# Side-chain replacements in a minibinder against a DUF4369 protein

The target is a DUF4369 domain-containing protein from Bacteroidota, and the sequence used may represent a single domain of it. Its binding site is formed mainly by strands and loops, where hydrophobic side chains lie among lysines and acidic residues.

Target sequence: MKKLLAALFIASTAVIIAQPKGKDPKMAATLSPGYYCNLKGDTIKGEIQSNPTNGEPELYRGFNFKPKGNGKLVAISNKKAKCYGFDGRHFTLIPFDADFVYIEYLSKGRLNFMEYKYAGSVAGQPGIESIFFIQDTKADEASKELRELKQISTKFYKKDVKPYMKDQIATWDNLDKFTFRKEALINAINEFNTYYPSSSSAGKNDVEIEKVGDQPKEETE

Starting design, an 88-residue minibinder: MTFEEKYEQFARDFAEYEARLDALEAAGSGGLEEVRRLKALVNRSLFQIRMTGGHVEDPDLARRYELLLDAFRELARLVRALERERAQ

Modelled complex:
């Protein structure tokens, strides 16, 4: 039985986003020098709104961008940009939970450590929740997998991270086994990345698309 | 390769991955490694369809790309559900 085809007959459902989060009706935008990467791979410089109207989780869904000159601040959806950054922060597009989100790099190198934030609700109280990822930048091309993003459990984070660290280092050994501290893990991964740099390039750490059926002659520049 | 030819390739991949999901479901248990490999393949296709479809100017073809993306999103959901079931 092809249940997927039956599922495609979904009626259009209007989901009312009832998040009246006490939005300040007049909050001045804070603009920071930044960039985004369009789907063609061009880097477009301008300004990014660093204080998004609906709070920090908005940065993981889309961003507001002001082109150079007398341009207006424009919302850019994740359908138009595969990466963006500002103030030393860098976000890249991933497929996640059957959708597309941005994740932020917390550490870049042989191992990438990344975060996704979203608005959660526990017993009716709004909050910000985080999901954390590890990515090995030496992922084998022969596996034909997108560079694997391993979601890590904050409860069992050392178990989830240990397979990606070839040798233990002092910062790793000092990590608390049961208490996840984001900054402590960043430090351990930064130390690991110092001793075990990527053989290709520490700057090439985006989720890569293998070109399927593309013509090689498009490499002329 | 034209955008239409790339679309047809993605559609063939969908049929293959759907068949793999059906086989894994029919097995009833085990196969966690194969489920995870299928998840990775489906996620790669999701990303590639999004990036390729973003360049399509013909409105009819662009709509077909969006429908195919939606189908792959549903496939991704089902593969993730199977992964969760088999990981218990």
């Amino acid at each position: 039985m092809k249940k997927l085809l039956a599922a495609l007959f979904i009626a259009s459902t209007a989901v009312i986003i009832a998040q009246p989060k006490g939005k300040d009706p007049k909050m001045a935008a804070t603009l920071s020098p930044g960039y985004y990467c369009n789907l063609k791979g061009d880097t477009i410089k301008g300004e990014i709104q660093s204080n998004p109207t609906n709070g920090e989780p908005e940065l993981y869904r889309g961003f507001n961008f002001k082109p150079k000159g007398n341009g207006k601040l424009v919302a850019i959806s994740n359908k138009k940009a595969k990466c963006y950054g500002f103030d030393g922060r860098h976000f890249t597009l991933i497929p996640f939970d059957a959708d597309f989100v941005y994740i932020e790099y917390l550490s870049k190198g042989r191992l990438n450590f990344m975060e996704y934030k979203y608005a959660g609700s526990v017993a009716g109280q709004p909050g910000i929740e985080s999901i954390f990822f590890i990515q090995d930048t030496k992922a084998d091309e022969a596996s034909k997998e997108l560079r694997e993003l391993k979601q890590i459990s904050t409860k069992f984070y050392k178990k989830d991270v240990k397979p990606y660290m070839k040798d233990q280092i002092a910062t790793w050994d000092n990590l608390d086994k049961f208490t996840f501290r984001k900054e402590a893990l960043i430090n351990a991964i930064n130390e690991f990345n110092t001793y075990y740099p990527s053989s290709s390039s520490a700057g090439k750490n985006d989720v890569e698309i293998e070109k399927v059926g593309d013509q090689p002659k498009e490499e002329t520049e | 390769m034209t955008f239409e030819e790339k679309y047809e390739q993605f559609a063939r991949d969908f049929a293959e991955y759907e068949a793999r999901l059906d086989a894994l479901e029919a097995a009833g248990s085990g196969g966690l490694e194969e489920v995870r490999r299928l998840k990775a393949l489906v996620n790669r296709s999701l990303f590639q369809i999004r990036m390729t479809g973003g360049h399509v100017e013909d409105p009819d073809l662009a709509r077909r790309y969006e429908l195919l993306l939606d189908a792959f999103r549903e496939l991704a959901r089902l593969v993730r559900a199977l992964e969760r079931e088999r990981a218990q």

All structures and binding outcomes described here are computed, not measured.

In the starting model, binder helix 2 runs past target P95, F100, K79 and L39, while helix 3 lies along target D97 to F100. Helices 1 and 3 also touch target L4. Each candidate is made from the running best and compared with it. Residues belong to the binder unless identified as the target's.

## The middle of helix 2

The predicted effect of F47Y+R50Y on binding is strongly detrimental. In the starting design, F47 only grazes target L93, P95, F100 and V207, while R50 hydrogen-bonds to the backbone of target N78 and lies against target K79 and F100. The candidate cannot be placed reliably on the target, and this result alone does not separate the two replacements.

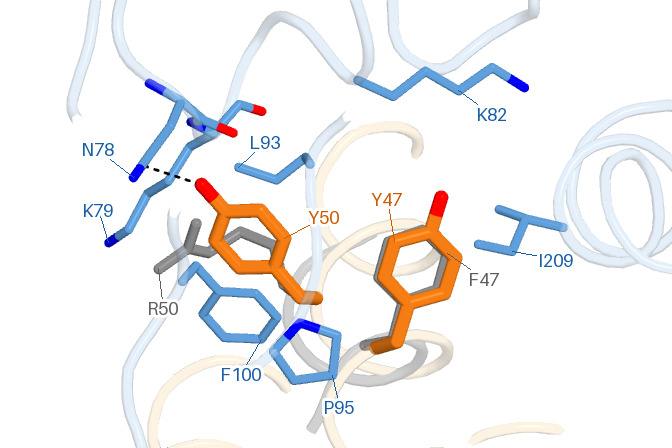
F47Y+R50Y near target N78, K79, P95 and F100, with old side chains in gray, new ones in orange and target residues in blue. In every panel, a dashed line is a polar contact in that particular model; the text goes by what most predictions agree on, which may be fewer bonds.

It would seem that F47Y alone leaves predicted affinity much higher. The pose shifts, and Y47 rests against target P95 and L146, where phenylalanine made only glancing contacts. Tyrosine keeps an aromatic face suited to proline and adds a hydroxyl that may be more comfortable at a partly exposed site. This candidate becomes the running best, and the comparison points to R50Y as the harmful part of the preceding pair.

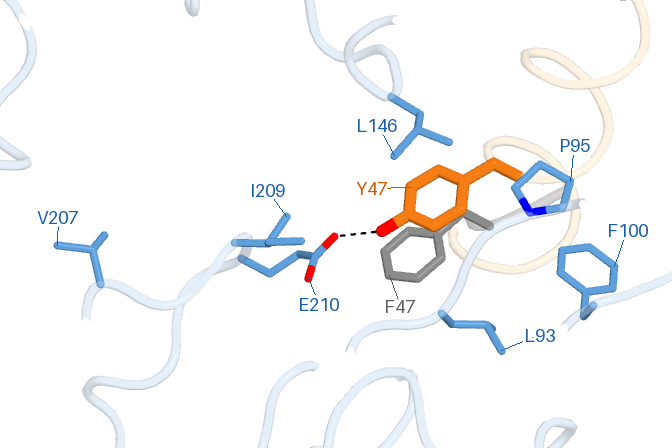
F47Y with target L93, P95, F100 and L146.

Calculations indicate that Y47S+M51I strongly disfavors complex formation. Before the change, Y47 meets target P95 and L146, and M51 meets target L39 and K82; afterwards, no dependable pose emerges. Serine lacks the ring's packing surface, and branched isoleucine lacks methionine's reach, so either could be responsible.

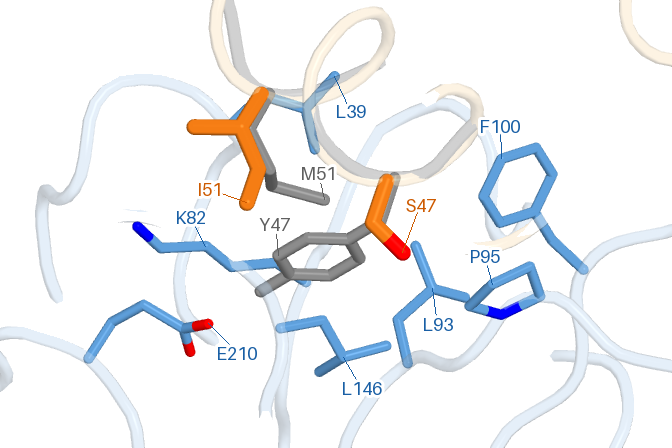
Y47S+M51I laid onto the earlier design's pose, with target L39, K82, P95 and L146.

## Helices 2 and 3 around target P95 to F100

The L46S+R73Y candidate is expected to bind much less strongly. L46, on helix 2, sits against target P95, whereas serine only brushes target F100. On helix 3, R73 gives up its salt bridge to target D99, and the tyrosine leans on target F100 instead. In the shifted pose, Y47 also reaches target F100, while R44 leaves target E145. The new aromatic contacts apparently do not offset the losses.

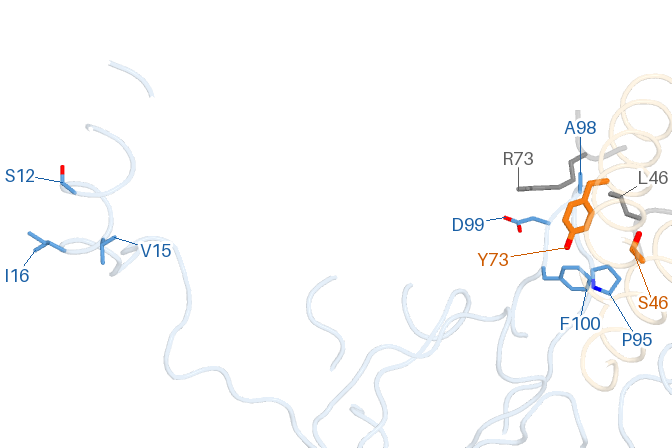
L46S+R73Y with target P95, A98, D99 and F100.

The computed effect of D70P+R73E on binding is highly unfavorable. Position 70 has no persistent target contact before or after, but proline may disrupt helix 3. E73 puts a negative charge beside target D99, turning an attraction into a likely repulsion. The pose shifts, bringing L46 onto target F100 and parting R44 from target E145.

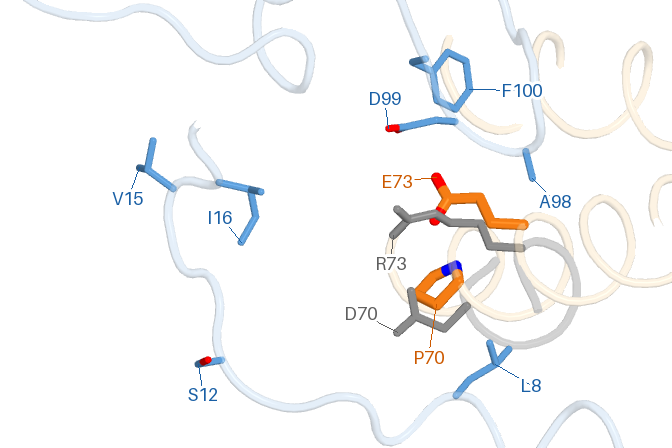
D70P+R73E with target A98, D99 and F100.

D70F appears to leave predicted affinity about where it was. Neither aspartate nor phenylalanine engages the target steadily, so the added hydrophobic surface seems to find no partner. The pose shifts and R44 loses target E145, which suggests that this contact matters little. The replacement is not carried forward.

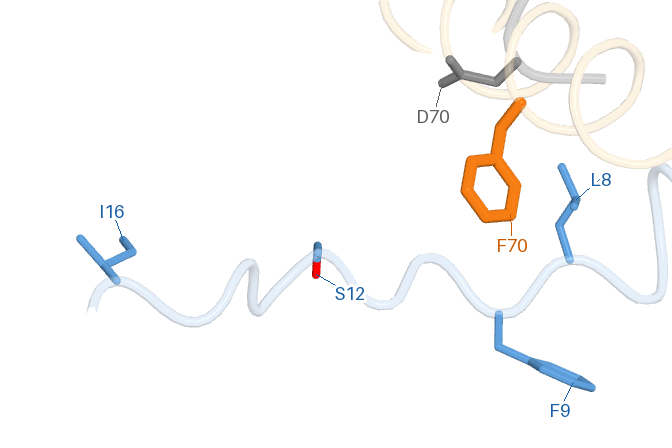
D70F with target L8, F9, S12 and I16.

According to the calculations, N43Y weighs heavily against complex formation. N43, on helix 2, sits against target P95, and with tyrosine there the binder has no reliable placement. A bulky ring may not fit the space that asparagine occupies.

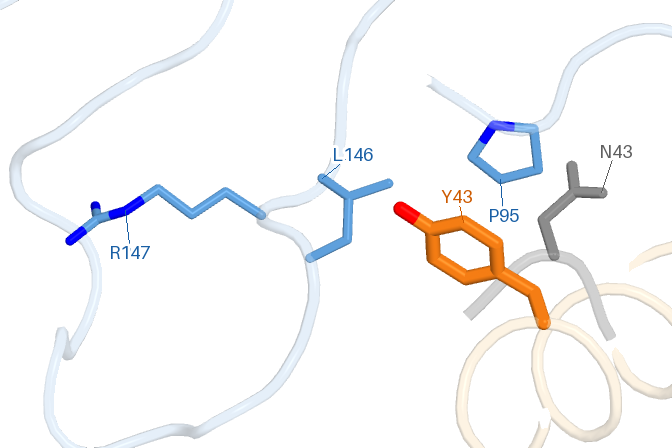
N43Y laid onto the earlier design's pose, with target P95, L146 and R147.

The L67F candidate is predicted to bind about as strongly as the running best. This helix 3 position makes no lasting target contact with either side chain. The pose again shifts and separates R44 from target E145 at no evident cost. The running best still carries F47Y alone.

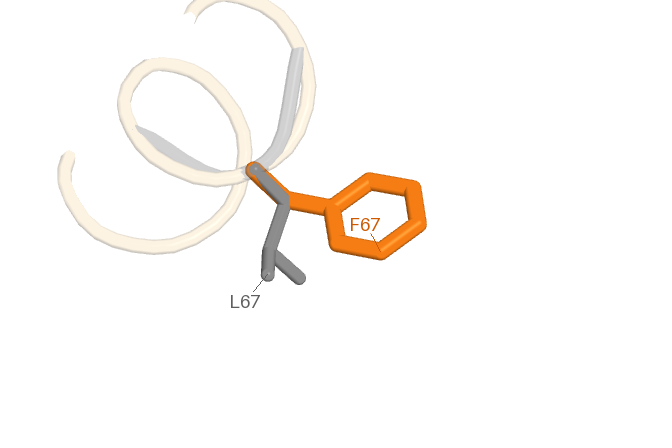
L67F, with the old binder laid onto the new pose and no target residue near enough to draw.

## The flanks at target L39 and D97

The modelled effect of G54A+R80V on binding is favorable. G54, on helix 2, only skims target L39 and K40, whereas alanine sets its methyl group against target L39. On helix 3, R80 gives up packing, a salt bridge and a backbone hydrogen bond with target D97, leaving valine in light contact with target D97 and A98. The pose shifts, and R44 loses target E145. Alanine's added packing and greater helix propensity could explain the gain, but neither replacement is tested alone. Both join F47Y in the running best.

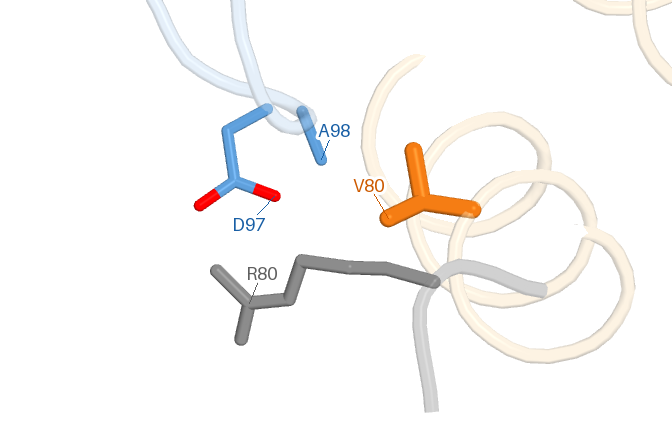
R80V with target D97 and A98.

## The surface around target F100

It would seem that R73L leaves computed affinity much lower. The salt bridge to target D99 is exchanged for leucine packing against target F100, and the binder adopts a different pose. In this sequence, the charge pair may help to hold helix 3 in position.

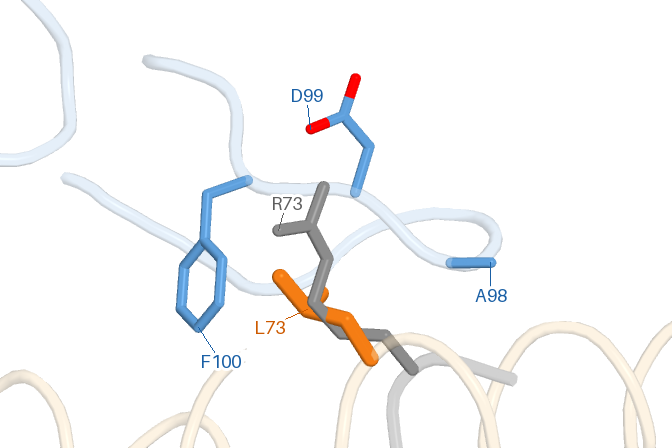
R73L with target A98, D99 and F100.

Calculations indicate that R50W greatly disfavors association with the target. In the running best, R50 lies along target L39, K79 and F100 and forms hydrogen bonds with target N78, including its backbone. The tryptophan candidate yields no trustworthy pose. As with tyrosine, a rigid ring probably cannot reproduce arginine's long, flexible stem and hydrogen-bonding tip.

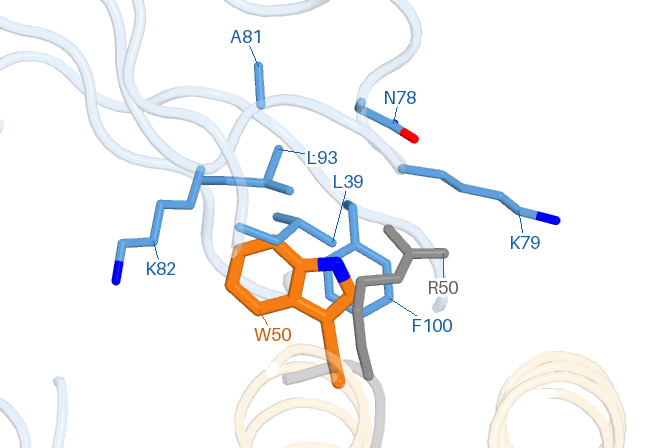
R50W with target L39, N78, K79 and F100.

The N43G+R73G candidate is predicted to bind far less strongly. Packing between N43 and target P95 dwindles to a faint touch, and G73 only grazes target A98 where arginine paired with target D99. The pose is different. Glycine removes side-chain contacts and may also loosen both helices, although the share due to each replacement is unknown.

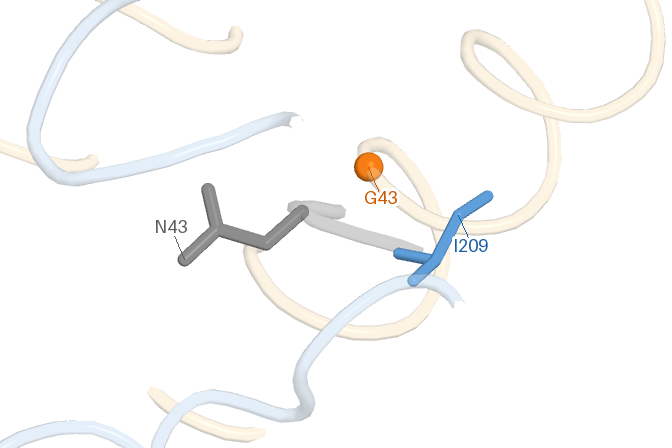
N43G, with the old binder laid onto the new pose and target I209 drawn.

## The end of helix 2 and the binder's N-terminus

The effect of F3L+H55Y on predicted binding is severely detrimental. F3, on helix 1, has no stable target contact, while H55, on helix 2, rests against target K40. The candidate cannot be positioned with confidence. Crowding by the larger tyrosine is plausible, but an effect of F3L on the binder's own fold cannot be excluded.

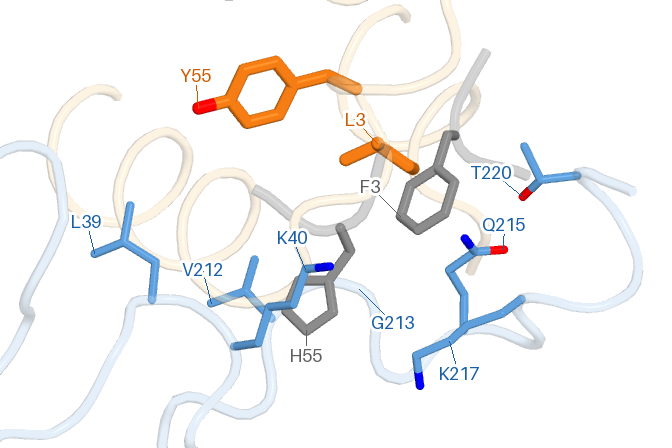
F3L+H55Y laid onto the earlier design's pose, with target L39, K40, G213 and Q215.

R50V+E57G appears to leave modelled affinity far lower. E57 lies in a loop without steady target contact, whereas R50 engages target L39, N78, K79 and F100. No reliable pose results. Valine is probably too short to reach target N78, in keeping with the other losses at position 50, though E57G may contribute.

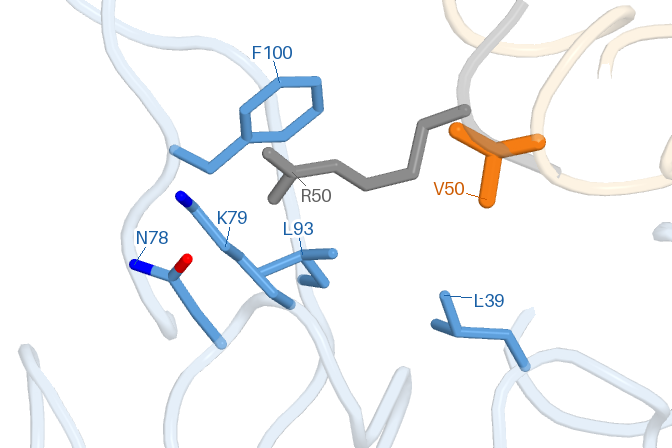
R50V laid onto the earlier design's pose, with target L39, N78, K79 and F100.

Calculations suggest that T2S is roughly neutral toward complex formation. The pose shifts, but neither threonine nor serine at this loop position holds a contact with the target. The running best remains F47Y+G54A+R80V.

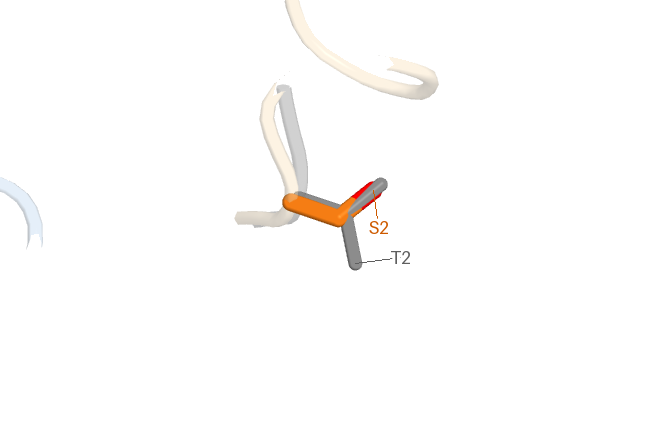
T2S, with the old binder laid onto the new pose and no target residue near enough to draw.

## Helix 3 opposite target D99 and F100

The L67E+R73L candidate is predicted to bind more strongly, and it becomes the running best. Position 67 has no steady target contact as either leucine or glutamate. L73 again trades the salt bridge with target D99 for packing against target F100, but here the pose only shifts, and L46 also reaches target F100.

R73L alone is strongly unfavorable in the same background, so L67E accounts for the difference between these two candidates. No direct contact of E67 explains this. It may act indirectly, favoring an orientation in which L46 and L73 close around the target's aromatic ring.

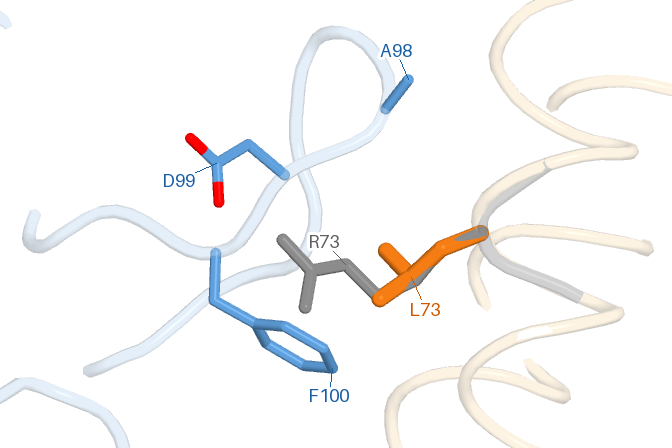
R73L, with the old binder laid onto the new pose and target A98, D99 and F100 drawn.

## The interface as a whole

The best design overall carries F47Y+G54A+L67E+R73L+R80V. It is predicted to bind far better than the starting design, and its interface is modelled with confidence.

Final sequence: MTFEEKYEQFARDFAEYEARLDALEAAGSGGLEEVRRLKALVNRSLYQIRMTGAHVEDPDLARRYEELLDAFLELARLVVALERERAQ

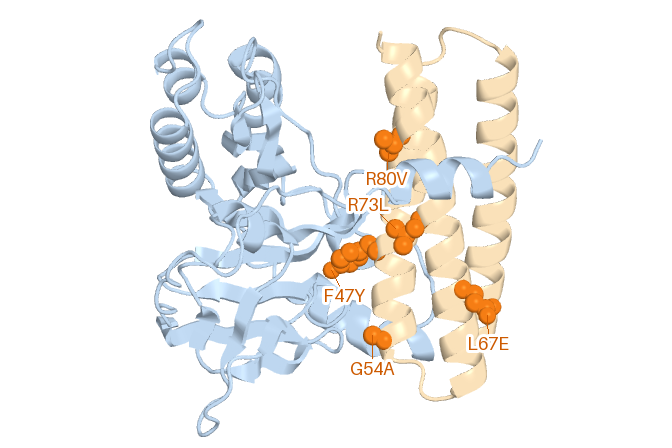
The whole final complex, with the target in pale blue, the binder in pale orange and side chains that differ from the start as orange spheres.

The predictions favor a binder whose helix 2 carries most of the interface. Target P95 is best served by tyrosine at 47, accompanied by a compact asparagine at 43 and leucine at 46. Arginine is preferred at 50, where it reaches the backbone of target N78 while lying across target K79 and F100. M51, A54 and H55 cover target L39, K40 and K82. R44 forms a salt bridge with target E145 in the final model, although contact between them appears dispensable.

On helix 3, the predictions favor leucines at 69 and 73 against target F100, provided that L73 comes with E67; otherwise, arginine paired with target D99 is preferred at 73. A76 meets target A98, and V80 lies against target D97, which forms a salt bridge with R84.

The predictions argue against aromatic residues at 43 and 50. With less certainty, because these replacements come in pairs, they also disfavor short side chains at 46, 47 and 50, a negative charge beside target D99, and new glycines or prolines within the contacting helices.